Shaping a nanobody against a pentatricopeptide repeat protein

The surface this nanobody covers is mostly helical, with aromatic and aliphatic side chains, a charged patch at one side and a tryptophan at the end of the chain. It belongs to the rosid pentatricopeptide repeat-containing protein At5g04810, chloroplastic-like isoform X1, of which the sequence here may be a single domain. All structures and binding effects below are computed, and none has been measured.

Target sequence: MHHARETFERMRARGIEPSSHVYTSLIHAYAVGRDMEEALSCVRKMKEEGIEMSLVTYSIIVGGFAKMKNTEAADHWFKEAKERHATLNAIIYGSIIYAYW

Starting nanobody: QVQLQESGGGLVQPGGSLTLSCAASGYTDSIVGMGWFRQAPGKENEGVAAIIIEDGSTTYADSVKGRFTISRDNAKDTVYLRMNSLKPEDTAIYYCASLVWDERRGRFIAYWGQGTQVTVSS

Folding the sequences together gives this model.
Amino acid sequence: MHHARETFERMRARGIEPSSHVYTSLIHAYAVGRDMEEALSCVRKMKEEGIEMSLVTYSIIVGGFAKMKNTEAADHWFKEAKERHATLNAIIYGSIIYAYW
Amino acid sequence: QVQLQESGGGLVQPGGSLTLSCAASGYTDSIVGMGWFRQAPGKENEGVAAIIIEDGSTTYADSVKGRFTISRDNAKDTVYLRMNSLKPEDTAIYYCASLVWDERRGRFIAYWGQGTQVTVSS
């Protein structure tokens, strides 16, 4: 169920720009529901609005694809995380290790 | 390239203990995680335990929690699996695995050892 999507749509209908935290919460809800197409739609909207993805956001995306055994997508998003962030931390590595083990 | 060498397998009675070791060599700076999988005859490969290199945190399969402990010797790129309270269902070939980020290919690559047999039988 996409309750977070309703909150997101309500904010946009009122002219409120969603924060990085709002997008990340929505992406997380989609990833938990195994709806990575919608998660990526949120990522696209984040980028169009100039909102930077955090390491937490990247770890959710990478972990979501890894759990679905889509290693090509997981590799792609991990590479982007490395390009955009000088230092990675245990959050993203934990997501990957947990998904592979 | 990463090479992995396992040791420590053998035959043990139920309730016994074994410690497996796995030494990594080669381009070990790119290893992001190391750990153990096992495969019993006729079963799928199963993750047992892993350690995250960056911060030393660990994860375990539910079937081994409280009985198995993974640890790492930072000085030698070696991980250990201490297996206590062994049961017949722990009988398997145990494989060391390392997960490496391959910068040139832009992908994760797993390197595997050749495996070491653990047999738990009365």

Residues are numbered sequentially along each chain, not by an antibody scheme, and both chains happen to have a W101. Every replacement is in the binder. Each step is made on the current lead and compared with it, beginning with the starting nanobody.

Problem. Step 1 combines G35S in CDR1, T59S in CDR2 and G106D in CDR3. The old residues only graze target W101, Y98 and D75, respectively. What does the trio do to predicted binding?

Solution. Predicted affinity falls. D106 forms a salt bridge with target K79, but the backbone hydrogen bonds from binder framework residues W36 and A49 to target W101 disappear. That loss may outweigh the new charge pair, though no single replacement can be blamed.

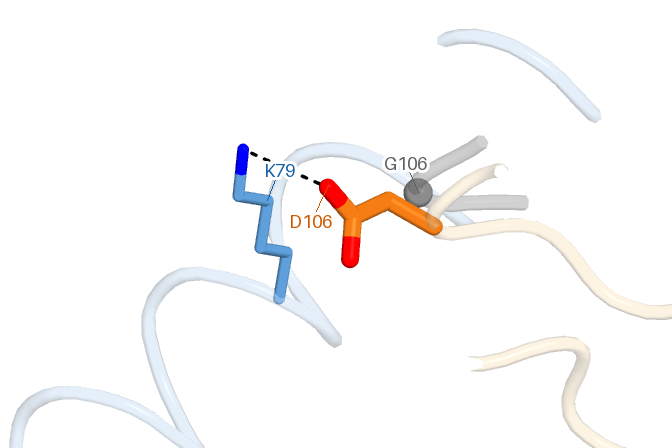
G106D beside target K79, with the old side chain gray, the new one orange and target residues blue. Here and below, any dashes link polar atoms that lie close in one sampled model; a bond that most other predictions lack is treated as absent in the text.

Problem. Step 2 is F108V in CDR3. The phenylalanine rests against target F78 and I96, and its backbone hydrogen-bonds to target D75. Can a smaller hydrophobic residue do the job?

Solution. The replacement is predicted to be severely damaging, and the binder can no longer be placed reliably. Valine probably cannot fill the space that the ring occupies.

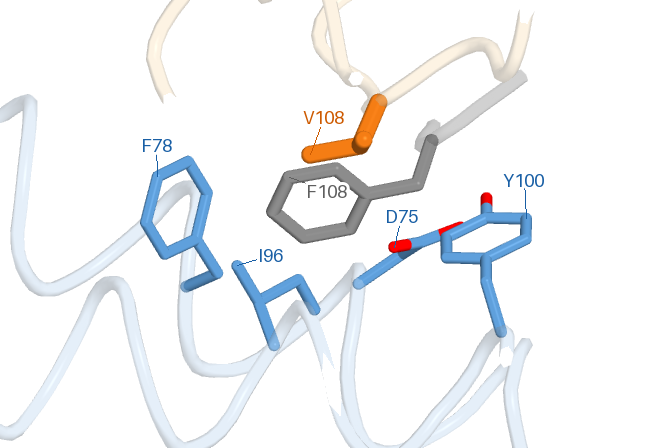
F108V with target D75, F78, I96 and Y100.

Problem. Step 3 brings S30G in CDR1 with I52V and E54A in CDR2. S30 has no lasting contact, and I52 lies against target G94 and I97. E54 touches target N89, A90 and Y93 and hydrogen-bonds to the A90 backbone. How do three smaller residues fare?

Solution. Predicted affinity rises, and this becomes the current lead. V52 keeps the old contacts and adds target Y93, A54 touches only target A90, and G30 stays out of contact. Compact side chains may let CDR2 settle against the helix, but the credit belongs to the group.

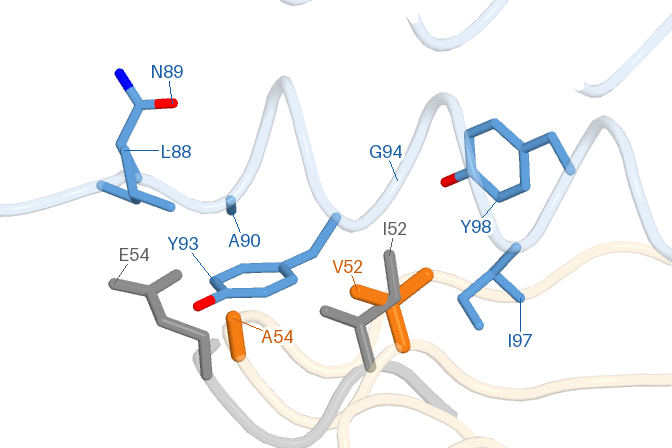
I52V and E54A near target N89, A90, Y93, G94 and I97.

Problem. Step 4 joins V32A and G35W in CDR1 to F108H. V32 touches target Y93, G35 skims target W101, and F108 meets target D75, F78 and I96. Where does predicted affinity go?

Solution. It falls steeply. A32 still touches target Y93, W35 reaches target I97, Y100 and W101, and H108 adds hydrogen bonds to target D75 and Y100. Yet the framework bonds to target W101 vanish, as does V52's contact with target Y93. The new contacts may come at the price of a shifted fit.

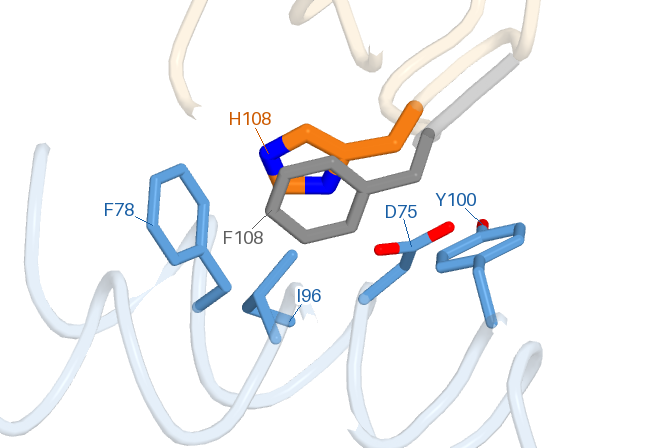
F108H among target D75, F78, I96 and Y100.

Problem. Step 5 tries A50I in CDR2 with G106E and F108V. A50 sits against target W101, G106 brushes target D75, and F108 leans on target F78 and I96. What becomes of the design?

Solution. It is a much poorer predicted binder, with no dependable modelled complex. F108V was damaging alone and may be explanation enough, so we learn little about its companions.

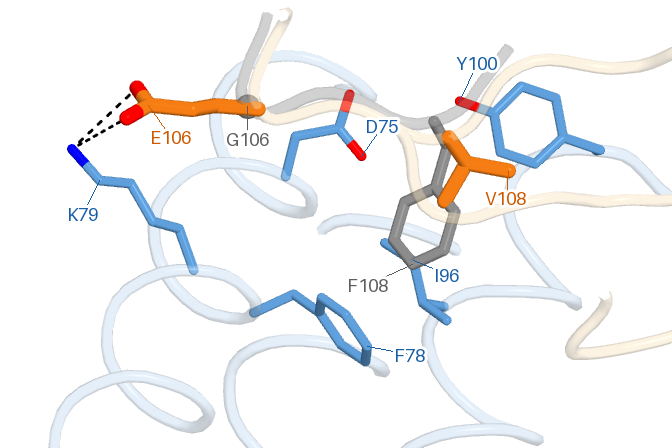
F108V and G106E with target D75, F78, K79, I96 and Y100.

Problem. Step 6 makes G35W alone, where the glycine has only a glancing contact with target W101. What does a large ring do here?

Solution. Predicted affinity drops sharply. W35 touches target I97, Y100 and W101 and hydrogen-bonds to the I97 backbone, but the framework bonds to target W101 and V52's contact with target Y93 are lost again. The likely lesson is that glycine leaves room the target's tryptophan needs.

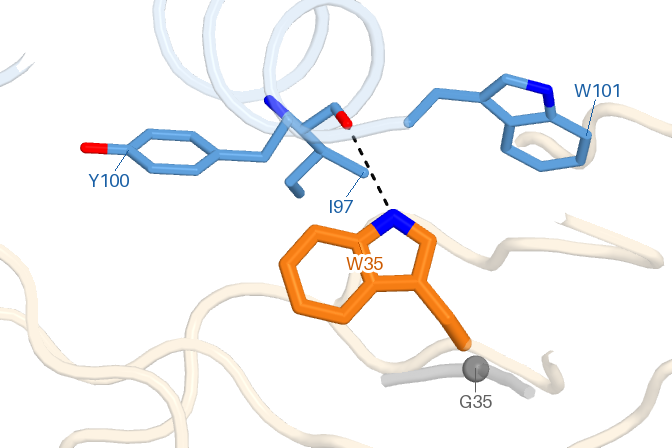
G35W against target I97, Y100 and W101.

Problem. Step 7 combines V32K, T58G in CDR2 and F108L. V32 meets target Y93, T58 makes no persistent contact, and F108 engages target D75, F78 and I96. How does this set compare?

Solution. It is predicted to be very damaging, and no trustworthy binding arrangement emerges. Losing the ring at 108 or putting a charge beside target Y93 could be responsible, but the effects cannot be separated.

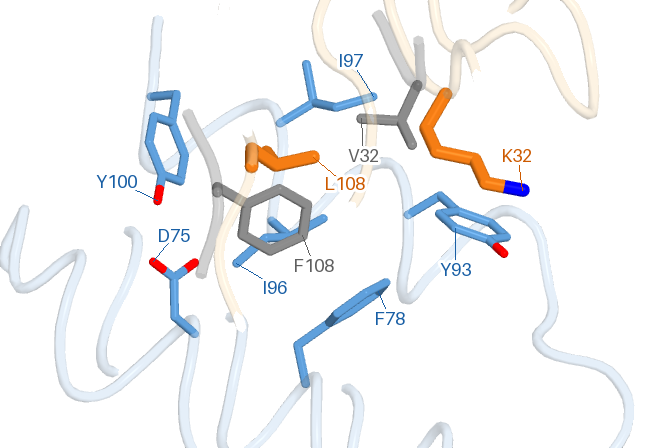
F108L and V32K with target D75, F78, Y93, I96, I97 and Y100.

Problem. Step 8 makes V52D, A54K and, in CDR3, R107A. V52 covers target Y93, G94 and I97, A54 touches target A90, and R107 lies against target D75. What follows from moving the charges around?

Solution. The variant is a far poorer predicted binder, and its position on the target is uncertain. An aspartate facing a largely nonpolar patch is one plausible cause, since shedding its water would be costly.

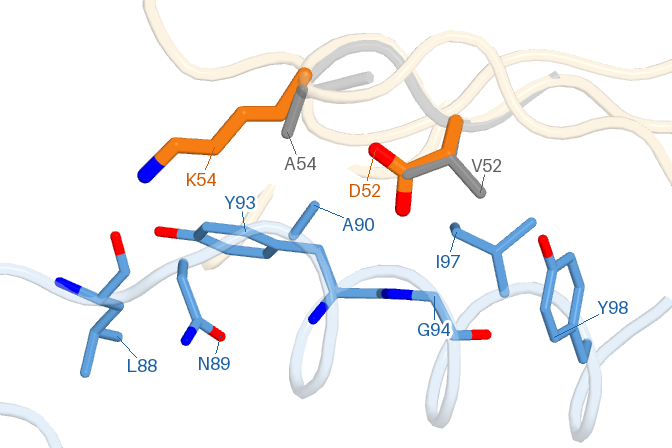
V52D and A54K, laid onto the earlier design's pose, near target A90, Y93, G94 and I97.

Problem. Step 9 is R107H alone, replacing the arginine that touches target D75. Does the identity of this side chain matter?

Solution. Predicted affinity falls. H107 still touches target D75, so the contacts do not explain the result. A mostly neutral histidine may complement the acid less well.

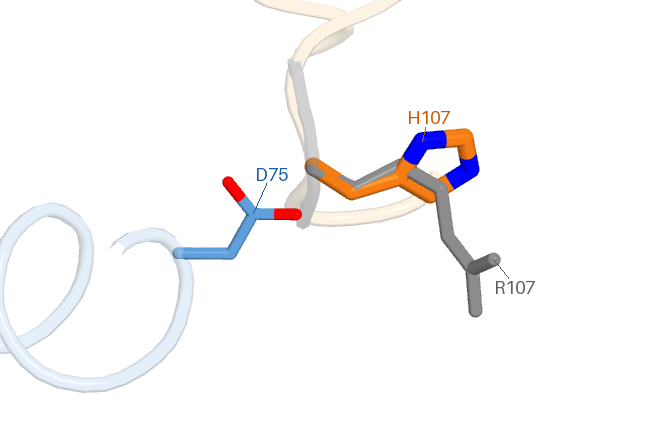
R107H beside target D75.

Problem. Step 10 is L99Y in CDR3, where the leucine nestles against target I97 and Y100. How does an aromatic residue serve?

Solution. It is predicted to be highly damaging. Y99 keeps both partners and binder F108 gains target Y100, but the framework bonds to target W101 and V52's contact with target Y93 go. As with G35W, extra bulk seems to disturb the fit nearby.

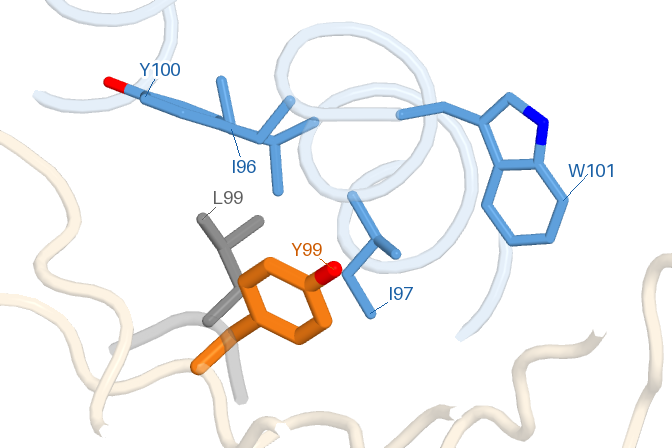
L99Y with target I96, I97, Y100 and W101.

Problem. Step 11 is G106F, at the glycine that just reaches target D75. What does a hydrophobic ring bring?

Solution. The result is a poorer predicted binder, although F106 lies against target K79. The contacts give no clear reason, but a bulky nonpolar group may be ill suited to this charged patch.

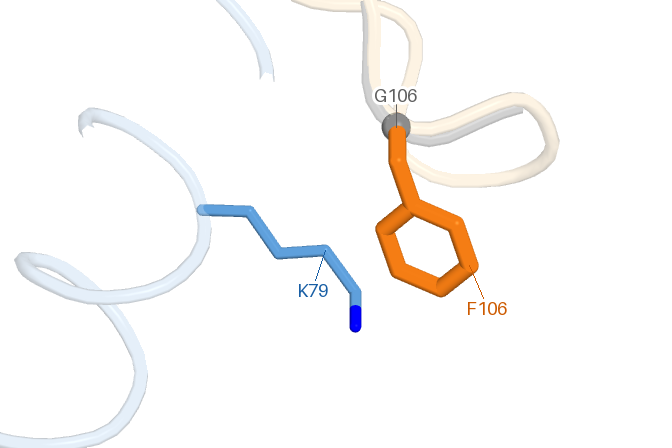
G106F next to target K79.

Problem. Step 12 groups V52K, L99M and G106S. V52 contacts target Y93, G94 and I97, L99 contacts target I97 and Y100, and G106 skims target D75. What is the combined effect?

Solution. Predicted affinity falls a long way, and the complex cannot be modelled with confidence. Both residues flanking target I97 have changed, and the charge at 52 is a suspect, though it is not tested alone.

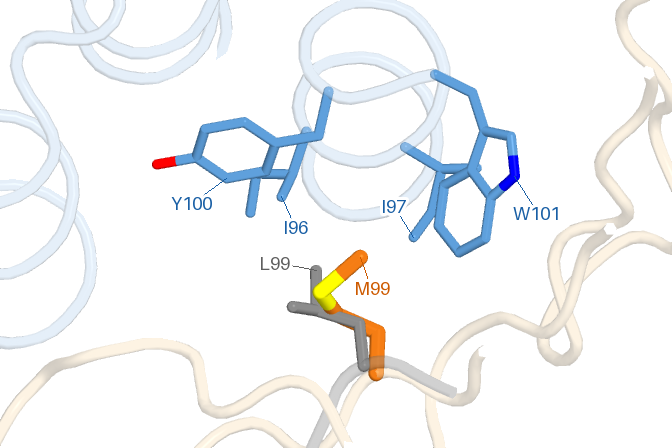
L99M, laid onto the earlier design's pose, with target I96, I97, Y100 and W101.

Problem. Step 13 tries G33D in CDR1, V52I and E103F in CDR3. G33 grazes target I97 and W101, V52 sits on target Y93, G94 and I97, and E103 forms a salt bridge with target K82. How does the design respond?

Solution. It is a much poorer predicted binder, without a reliable placement. Isoleucine at 52 was compatible with the starting complex, so suspicion falls more on the acid beside target I97 or the removal of the salt bridge.

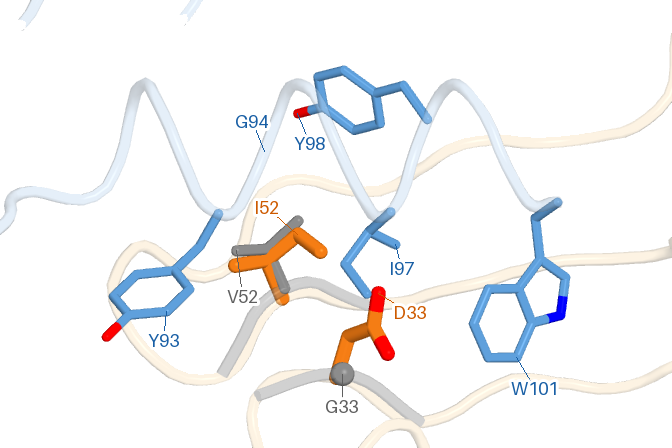
V52I and G33D, laid onto the earlier design's pose, near target Y93, G94, I97, Y98 and W101.

Problem. Step 14 is A110K in CDR3, where the alanine has no regular contact with the target. Does a long, charged side chain make a difference?

Solution. The replacement is predicted to be advantageous and joins the current lead. K110 hydrogen-bonds to the backbone of target Y100, and binder F108 now touches that tyrosine too, while binder W101 loses contact with target D75. Lysine's reach probably adds an anchor without crowding the interface.

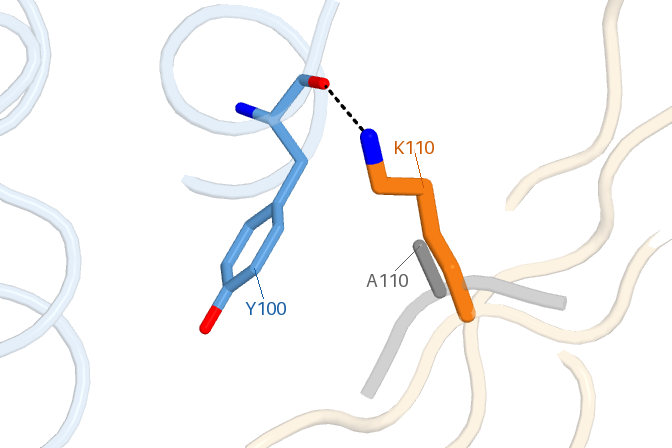
A110K with target Y100.

Problem. Step 15 makes G106S alone. In the current lead, the glycine lightly touches target D75 and K79. What does a small polar residue offer?

Solution. It is predicted to be tolerated, with affinity about unchanged, so the lead keeps its glycine. S106 touches and hydrogen-bonds to target K79, and binder W101 regains target D75. The new bond may do little more than replace bonds to water.

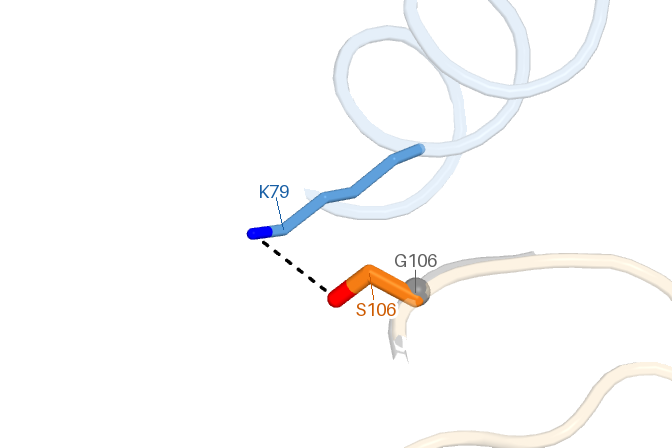
G106S beside target K79.

Problem. Step 16 combines V52D, A54F and R107A. V52 rests on target Y93, G94 and I97, A54 meets target A90, and R107 now only brushes target D75. Which way does predicted affinity move?

Solution. It falls. F54 spreads over target N89, A90 and Y93, and A107 remains marginal, but D52 retains only a faint touch on target I97, which binder L99 loses. Poorer hydrophobic cover of that isoleucine is a likely contributor.

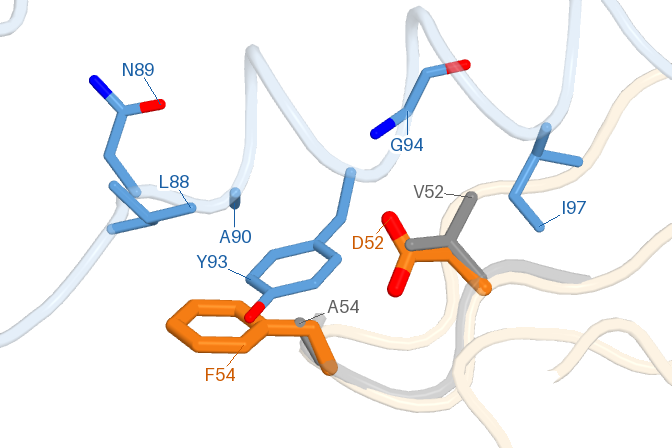
A54F and V52D with target N89, A90, Y93, G94 and I97.

Problem. Step 17 makes G35M, A54F and R107Y. G35 grazes target W101, A54 contacts target A90, and R107 skirts target D75. What happens with this set?

Solution. It is predicted to be severely damaging, leaving no credible model of the complex. Methionine at 35 may crowd target W101, as tryptophan appeared to, but the other replacements could share the blame.

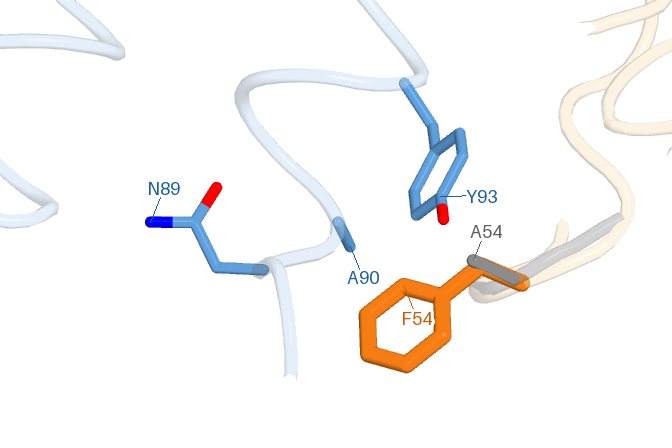
A54F, laid onto the earlier design's pose, near target N89, A90 and Y93.

The best design overall is the lead from step 14, carrying S30G, I52V, E54A and A110K. It is a far better predicted binder than the starting nanobody, and its interface is modelled with confidence.

Final nanobody: QVQLQESGGGLVQPGGSLTLSCAASGYTDGIVGMGWFRQAPGKENEGVAAIVIADGSTTYADSVKGRFTISRDNAKDTVYLRMNSLKPEDTAIYYCASLVWDERRGRFIKYWGQGTQVTVSS

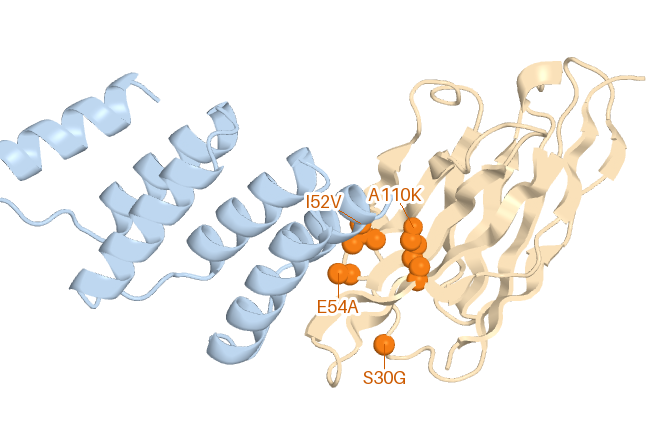
The whole final complex, with the target pale blue, the binder pale orange and the side chains that differ from the start as orange spheres.

What, then, does this target want? The predictions favor room for its W101, held by the backbones of binder W36 and A49 and lined by binder F37, A50 and A97, with glycine at 35. Along target A90, Y93, G94, I97 and Y100, they favor modest nonpolar side chains: binder V32, V52, A54 and L99.

In CDR3, the predictions favor phenylalanine at 108 against target F78 and I96, and a lysine at 110 that reaches the target Y100 backbone. Binder W101, never varied, lies against target F78, K79 and K82, while binder E103 pairs with that K82. Arginine is preferred to histidine at 107, and glycine or serine suits 106.

They disfavor bulk at 35, large rings at 99 or 106, valine at 108 and, on evidence from combined replacements only, charge at 52. Above all, the predictions warn against gaining contacts at the expense of the framework's hydrogen bonds to target W101.